The site posed the problem of binding a largely helical surface with mixed chemistry. Acidic side chains lay among arginines, neutral polar groups and exposed hydrophobic residues, and any polar group that a binder covered would need a partner to replace the water it lost. The target was a tetratrico peptide repeat group 5 domain-containing protein from Micrococcales, possibly a single domain of it, and the binder was a nanobody.

Target sequence: MSEHDEWQAKIDAFWAEFDDSDADGCLRRMRALVAKRPAGDPEALAEWGGVHDSLGLEAEAVGPYRAALAAGLAPERAHQVTIQLASTLRNLGRTDEALELLDALDAPELA

Starting nanobody: QVQLQESGGGLVQAGGSLRLSCAASGRTSRILTMGWFRQAPGKEREFVAAINVRKGTTYDADSVKGRFAISRDNAKNTVYLQMNSLKPEDTAVYYCAAGGPYHGVDDAFDYYYWGQGTQVTVSS

Folding the sequences together gives this model.
């Protein structure tokens, strides 16, 4: 099992145990996992955005999500992160930005 | 990476009951929410029910509150929709959906895995 596969297994365990009642604990555990990856790693950036988003910290999720997409995610993951980012932007009232992301992606019909 | 397979649809008389199942397979670790949506001919897809698969919290659309109940079997990665007191207006294709991380549960936009759908037809 590669170092990437071992890291991914720990990410899977994090989400299997996810409990939003302890936001500081969730952030601390995810920060430790992200720190094991090289700076700018797109998968780590996506997870950092995702944990903020899942804790209701939507404004804080936008930057990491955008950075993950800019750094280059695998196609299926990029699709998922684009949908998550668009949803987050829509919740923040940034609907035009959300629509632009979805127009650039071959995403499921939303209208 | 994730496939969702619905089952349990069919034809039932008004006042009757059906139980839908949705089995998730593949890499399911990131799935924090599973839900049901429905679409009748000529209508937009509509939220029915959802469940937080970690906490067990359930959410129901007002149109089905008190008649439908969503539940999950943790060991099987399966969610169920128990549909009681069925009405002709419940006729639709029912879709299982899964999303994560957590977002708003009642917006189809927030789900990125979808089943193929199962037909429910309620006759008068």
């Amino acid at each position: 099992m590669s170092e990437h596969d071992e890291w991914q297994a720990k990410i899977d365990a994090f989400w299997a145990e996810f409990d939003d009642s302890d936001a500081d604990g969730c952030l601390r555990r995810m920060r430790a996992l992200v720190a094991k990856r090289p700076a700018g790693d797109p998968e780590a950036l996506a997870e950092w955005g995702g944990v903020h988003d899942s804790l209701g910290l939507e404004a804080e999720a936008v930057g990491p999500y955008r950075a993950a997409l800019a750094a280059g995610l695998a196609p299926e993951r990029a699709h998922q992160v684009t949908i998550q980012l668009a949803s987050t932007l829509r919740n923040l009232g940034r609907t035009d930005e959300a629509l632009e992301l979805l127009d650039a992606l071959d995403a499921p019909e939303l209208a | 990476q994730v496939q969702l397979q619905e089952s349990g649809g069919g034809l039932v008389q008004a006042g009757g009951s059906l139980r839908l199942s949705c089995a998730a397979s593949g890499r399911t670790s990131r799935i924090l929410t599973m839900g049901w949506f429905r679409q009748a001919p000529g209508k937009e897809r509509e939220f029915v029910a959802a469940i937080n698969v970690r906490k067990g919290t359930t959410y129901d659309a007002d149109s089905v509150k008190g008649r439908f109940a969503i539940s999950r079997d943790n060991a099987k990665n399966t969610v169920y929709l128990q549909m009681n007191s069925l009405k002709p207006e419940d006729t639709a294709v029912y879709y299982c959906a899964a999303g994560g991380p957590y977002h708003g549960v009642d917006d189809a936009f927030d789900y990125y895995y979808w089943g193929q759908g199962t037909q429910v037809t309620v006759s008068s």

All structures and binding effects described here were predicted by computation, and none was measured. Residues are numbered sequentially along each chain, without an antibody scheme. Each variant was made from the parent sequence, meaning the best design up to that point.

## Variant 1: His103 to Leu

His103 in CDR3 hydrogen-bonded to target Asp53 and Ser87. Changing it to Leu appeared to lower predicted affinity. No reliable bound structure emerged, so the explanation remained tentative, but leucine could supply neither hydrogen bond.

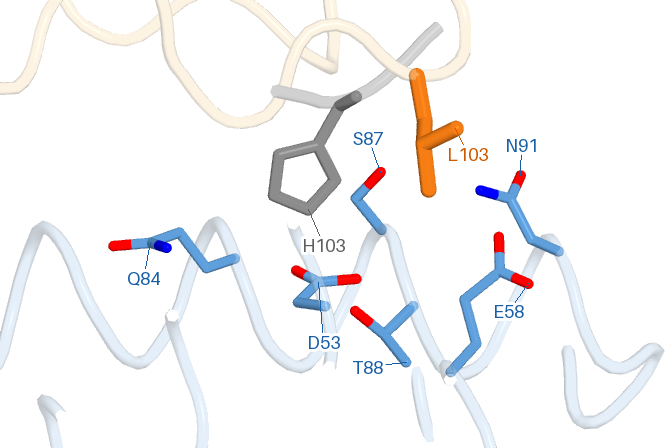
His103 to Leu near target Asp53 and Ser87, with the old side chain in gray, the new one in orange and target residues in blue. Here and below, any dashes link polar atoms that lie close in one sampled model; a bond that most other predictions lack is treated as absent in the text.

## Variant 2: Arg30 to Glu, Asp107 to Trp

Arg30 in CDR1 formed a salt bridge with target Glu47 and lay against target Trp15 and Arg77, while Asp107 in CDR3 paired with target Arg90. The outcome of replacing both was a large predicted loss of binding. The variant could not be placed with confidence. Removing both charge pairs and setting an acid near target Glu47 probably hurt, though the effects could not be separated.

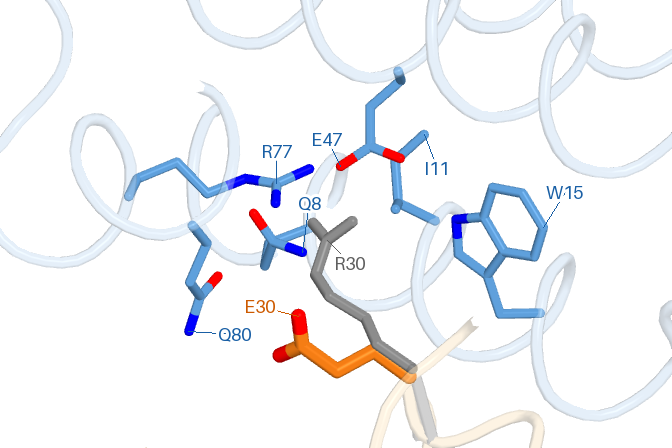
Arg30 to Glu, overlaid on the parent's pose, near target Trp15, Glu47 and Arg77.

## Variant 3: Arg54 to Pro, Tyr112 to Asp

Arg54 in CDR2 hydrogen-bonded to the backbone of target Trp15 and Ala16, and Tyr112 in CDR3 rested on target Gln80. In the calculation, this pair of substitutions fell far short of the parent sequence. Its binding geometry was uncertain. Proline cannot donate hydrogen bonds and aspartate lacks a broad packing face, so either could have been responsible.

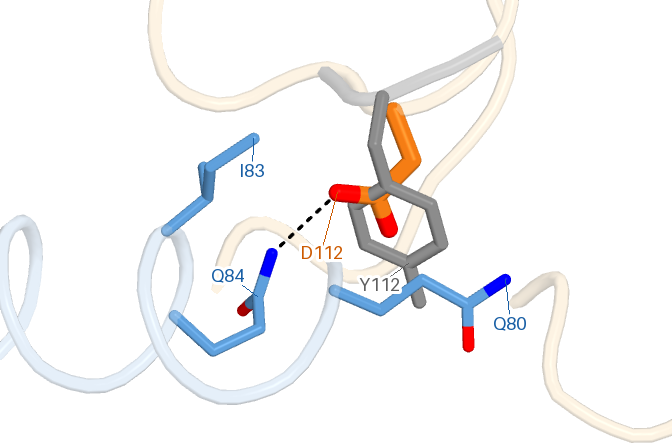
Tyr112 to Asp beside target Gln80, Ile83 and Gln84.

## Variant 4: Lys55 to Arg, Pro101 to Val

Lys55 in CDR2 paired with target Asp20, and Pro101 in CDR3 sat against target Gly50, Ser54 and Gln84. The substitutions seemed to leave modelled affinity lower. Arg55 kept the salt bridge, whereas Val101 only grazed the target. That suggested the lost fit of the proline ring as the cause, although it was not tested alone.

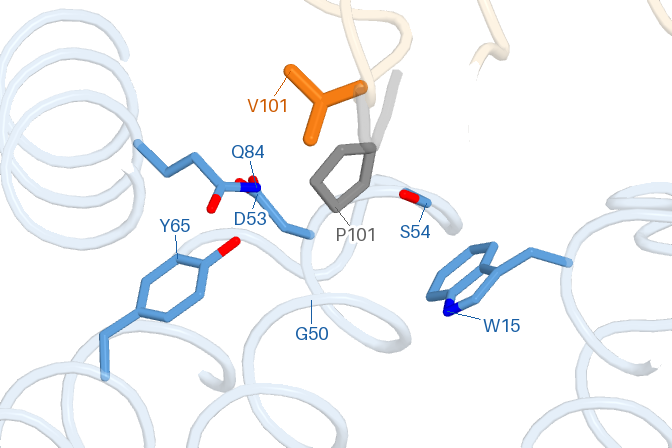
Pro101 to Val among target Gly50, Asp53, Ser54 and Gln84.

## Variant 5: Arg30 to Leu, Asp110 to Leu

Leucine replaced both Arg30, the partner of target Glu47, and Asp110 in CDR3, which hydrogen-bonded to target Ser87. The result was a loss of predicted binding. Leu30 contacted target Arg77 and Gln80, and binder Leu110 met target Ile83 and Leu102. However, the nanobody shifted, and its Arg27 lost a salt bridge to target Asp12. The new packing apparently did not repay the missing polar interactions.

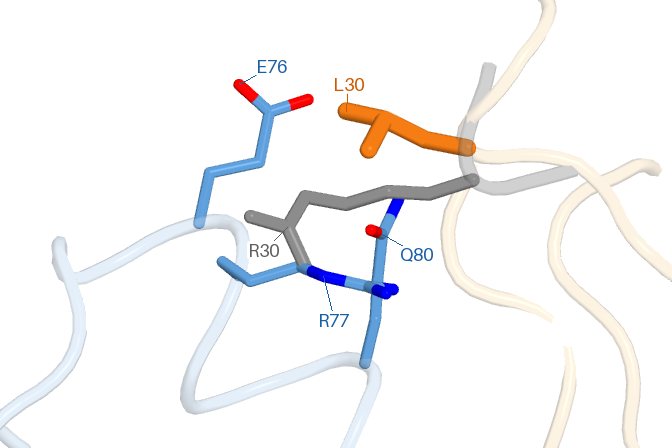
Arg30 to Leu near target Glu76, Arg77 and Gln80, with the parent overlaid on the new pose.

## Variant 6: Tyr112 to Asn, Tyr113 to Phe

Both CDR3 tyrosines engaged target Gln80, Tyr112 by packing and Tyr113 by a hydrogen bond. The double substitution was computed to underperform the parent sequence. Asn112 still lay against that glutamine, but Phe113, lacking a hydroxyl, hardly reached it. The lost bond, the smaller side chain at 112, or both could have mattered.

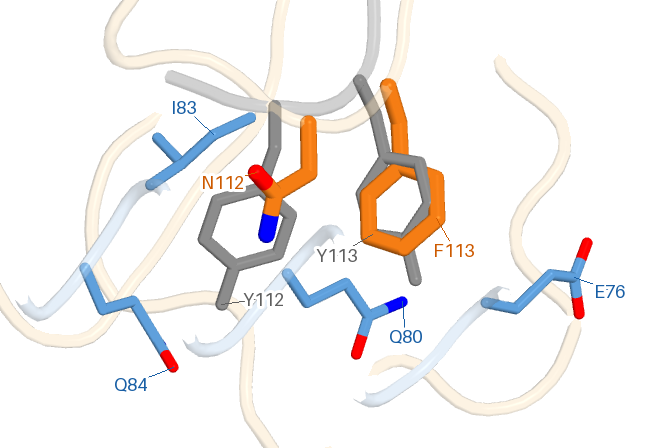
Tyr112 to Asn and Tyr113 to Phe near target Glu76, Gln80 and Gln84.

## Variant 7: Arg54 to Lys

Arg54 bonded to the backbone of target Trp15 and Ala16 and also leaned on the alanine. Lysine appeared to raise predicted affinity, and the variant became the parent sequence. Lys54 kept the backbone bonds without the packing. Its compact charged tip may have suited carbonyls exposed near a helix end, but the contacts alone did not explain the gain.

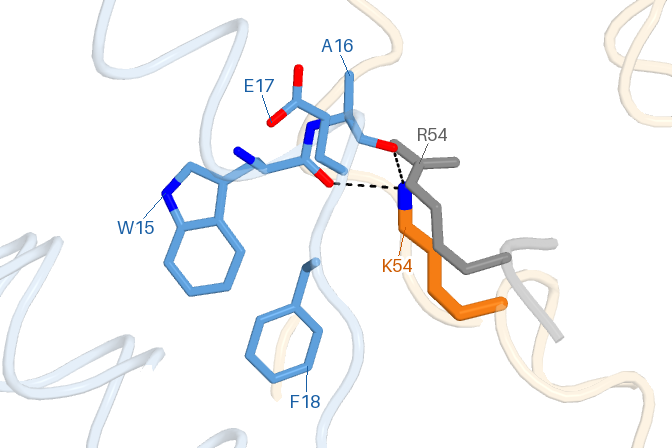
Arg54 to Lys beside target Trp15, Ala16, Glu17 and Phe18.

## Variant 8: Arg27 to Tyr, Lys54 to Arg

Arg27 in CDR1 formed a salt bridge with target Asp12, and Lys54 held the target backbone at Trp15 and Ala16. The outcome was a large drop in computed binding. Tyr27 hydrogen-bonded to target Gln8 instead, while Arg54 merely rested on target Ala16. The reversion undid a favorable substitution, and losing the charge pair probably added to the cost.

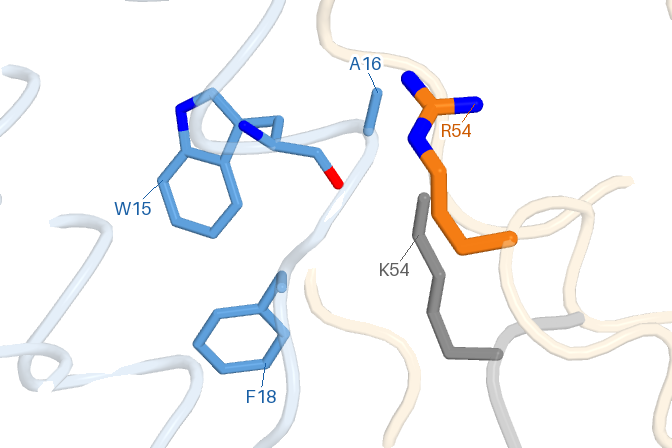
Lys54 to Arg near target Trp15, Ala16 and Phe18.

## Variant 9: Arg27 to Thr, Arg30 to Ser, Phe109 to Leu

The two arginines paired with target Asp12 and Glu47, and Phe109 in CDR3 touched target Leu102. This set ranked far below the parent sequence in predicted binding. Neither Thr27 nor Ser30 kept a lasting contact, while Leu109 lay against target Arg90 and Leu102. Loss of the CDR1 salt bridges was the likeliest explanation, though it was not isolated.

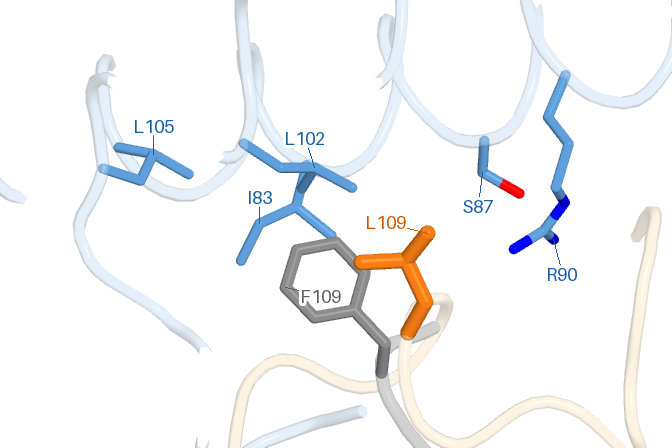
Phe109 to Leu near target Ile83, Arg90 and Leu102.

## Variant 10: Tyr112 to Arg

In the parent sequence, Tyr112 now spread across target Gln80, Ile83 and Gln84. Arginine seemed to leave modelled affinity much lower. It only brushed target Glu76 and Glu109, the nanobody moved, and binder Pro101 left target Asp53 and Ser54. A flexible, charged chain was presumably a poor replacement for a ring that helped seat CDR3 on the helix.

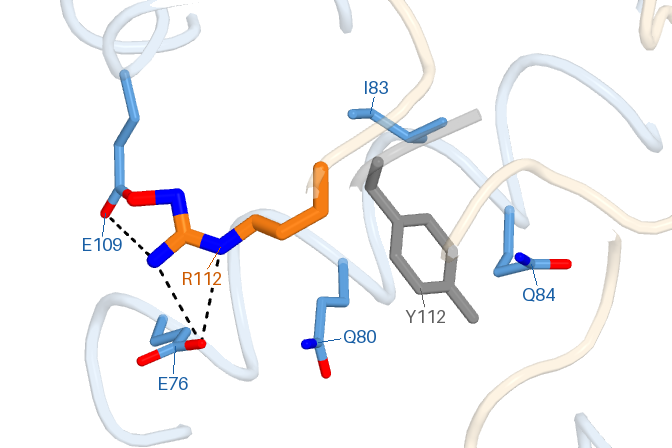
Tyr112 to Arg with target Glu76, Gln80, Ile83, Gln84 and Glu109.

## Variant 11: Gly104 to Asn, Phe109 to Leu

Gly104 in CDR3 had no persistent target contact, and Phe109 rested on target Leu102. The outcome was a predicted gain in binding, and both substitutions entered the parent sequence. Asn104 hydrogen-bonded to target Ser87 and Asn91, and binder His103 also reached Asn91. Leu109 made only glancing contacts. The added bonds offered a plausible reason, but neither substitution was tested alone.

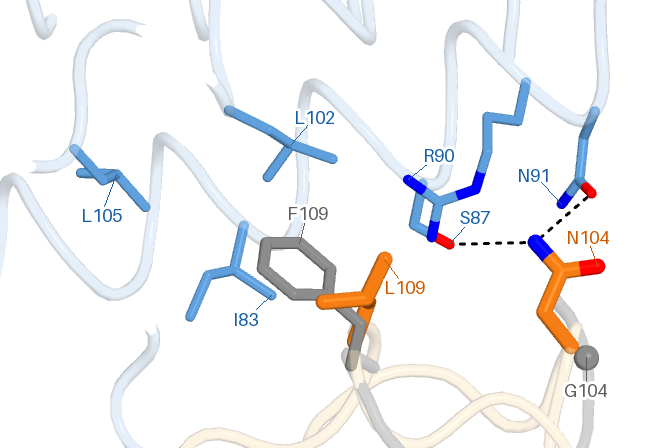
Gly104 to Asn and Phe109 to Leu near target Ser87, Arg90, Asn91 and Leu102.

## Variant 12: Gly99 to Ala, Val105 to Pro, Ala108 to Ser

None of these CDR3 residues touched the target consistently. The set outperformed the parent sequence in the calculation, and all three substitutions were carried forward. The new residues made no stable contact either, but the interface changed elsewhere. Binder Arg30 gained a hydrogen bond to target Gln8, and binder Leu32 and His103 settled against target Phe18 and Asp53, respectively. Meanwhile, His103 lost its bonds to target Ser87 and Asn91, and binder Asn104 lost its bond to that serine. Alanine and proline restrict backbone motion and may have steadied the loop, although the contacts did not settle the matter.

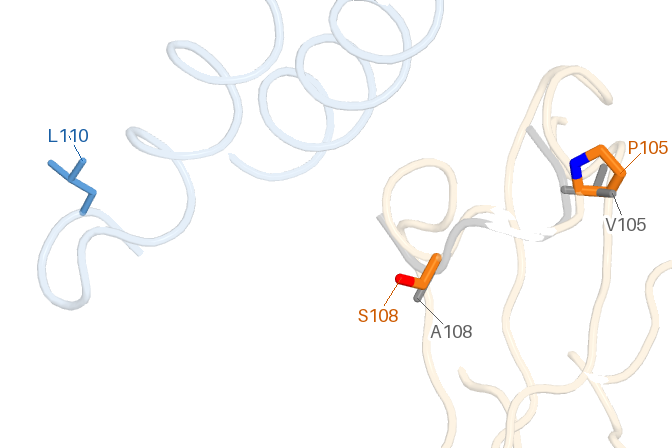
Val105 to Pro and Ala108 to Ser, shown with target Leu110.

## Variant 13: Arg30 to Gly

Arg30 now bonded to target Gln8, paired with target Asp12 and Glu47, and lay against target Trp15 and Arg77. Removing its side chain appeared to reduce predicted affinity. Gly30 kept only a faint contact with the tryptophan. The arginine's interactions thus seemed to outweigh any repulsion from target Arg77.

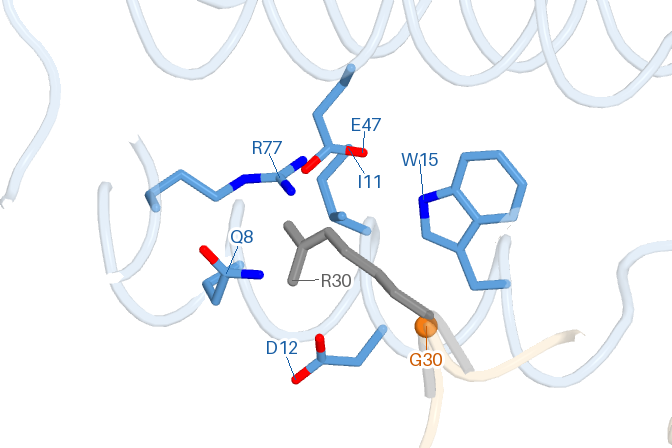
Arg30 to Gly among target Gln8, Asp12, Trp15, Glu47 and Arg77.

## Variant 14: Tyr111 to Phe, Tyr112 to Arg

Tyr111 in CDR3 grazed target Ile83, while Tyr112 covered target Gln80, Ile83 and Gln84 and hydrogen-bonded to the last. The result was a large loss of modelled binding. Phe111 had no regular partner, and Arg112 retained only target Gln80. Since Tyr112 to Arg had been costly alone, it probably accounted for much of this loss.

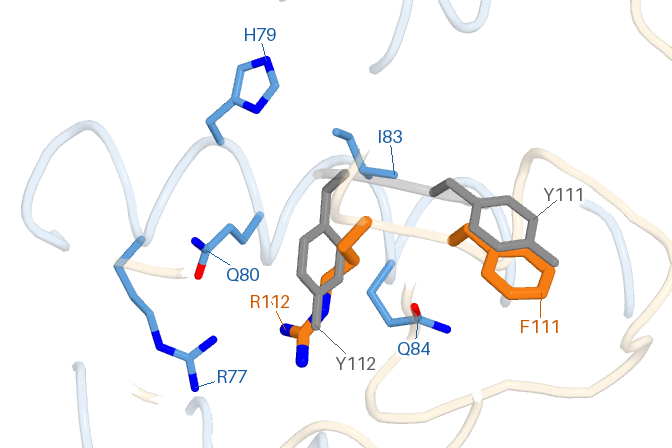
Tyr111 to Phe and Tyr112 to Arg beside target Gln80, Ile83 and Gln84.

## Variant 15: Asn104 to Gln, Tyr112 to Ser

Asn104 bonded to target Asn91, and Tyr112 lay across target Gln80, Ile83 and Gln84. The pair of substitutions was predicted to underperform the parent sequence. Gln104 preserved the hydrogen bond, but Ser112 scarcely reached the helix. A hydroxyl without the ring that carried it was apparently insufficient.

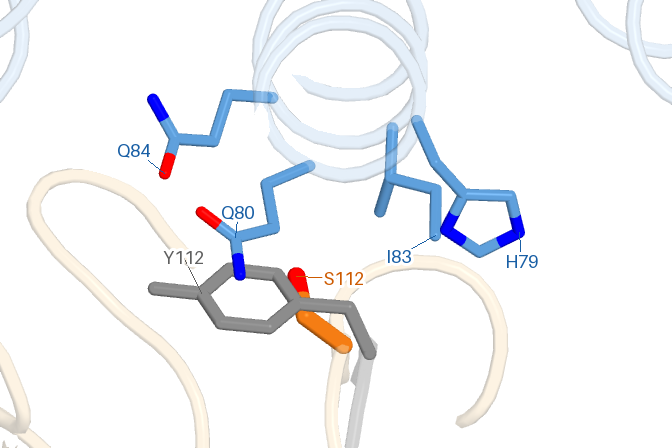
Tyr112 to Ser near target His79, Gln80, Ile83 and Gln84.

## Variant 16: Pro101 to Thr, Leu109 to Phe, Asp110 to Phe

Pro101 fitted against target Asp53, Ser54 and Gln84, and Leu109 against target Arg90 and Leu102. Asp110 bonded to target Ser87 and paired with target Arg90. The outcome was a steep fall in computed binding. Thr101 made only light contact, Phe109 kept target Leu102, and Phe110 covered target Ile83, Ser87 and Arg90 without the polar bonds. Both the looser fit at 101 and the missing carboxylate could have contributed.

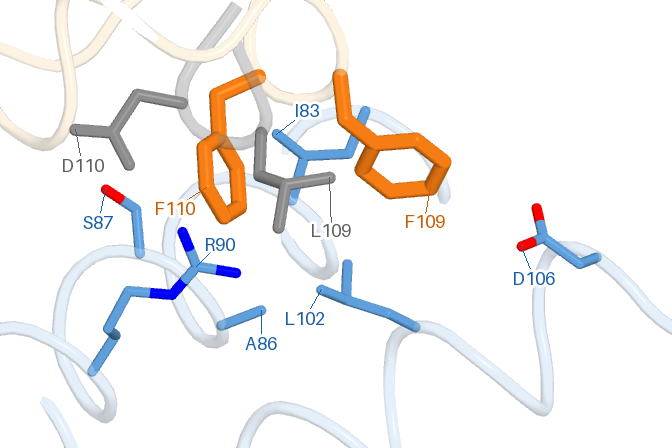
Leu109 to Phe and Asp110 to Phe near target Ile83, Ser87, Arg90 and Leu102.

## The resulting design

Variant 12 was the best design overall, with predicted binding far better than that of the starting nanobody. It carried Arg54 to Lys, Gly99 to Ala, Gly104 to Asn, Val105 to Pro, Ala108 to Ser and Phe109 to Leu, and its interface was modelled with confidence.

Final sequence: QVQLQESGGGLVQAGGSLRLSCAASGRTSRILTMGWFRQAPGKEREFVAAINVKKGTTYDADSVKGRFAISRDNAKNTVYLQMNSLKPEDTAVYYCAAAGPYHNPDDSLDYYYWGQGTQVTVSS

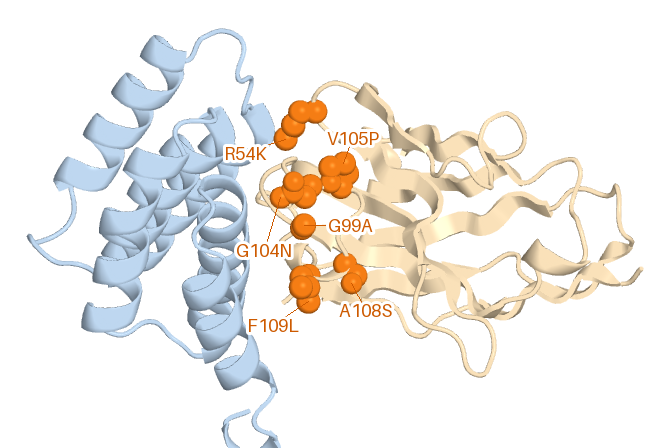
The whole final complex, with the target in pale blue, the binder in pale orange and side chains that differ from the start as orange spheres.

## What the predictions favored

In CDR1 and CDR2, the predictions favored long, positive side chains: Arg27 and Arg30 facing target Asp12 and Glu47, and Lys55 facing target Asp20. At binder position 54, lysine was preferred to arginine against the target backbone. Binder Leu32 covered target Trp15 and Phe18 but was never varied.

In CDR3, single substitutions supported Tyr112 across target Gln80, Ile83 and Gln84, and a hydrogen-bonding His103 beside target Asp53. Combined substitutions gave less direct support to Pro101, to an amide at 104 for target Asn91, to Asp107 and Asp110 around target Arg90, and to the Tyr113 hydroxyl for target Glu76 and Gln80. Binder Ala99, Pro105 and Ser108 were favored as a group, suggesting that loop residues outside the contact surface also deserved attention.

The changes to avoid, by these predictions, were removing the CDR1 arginines, putting a small or charged residue at 112, and trading paired polar groups for hydrophobic bulk.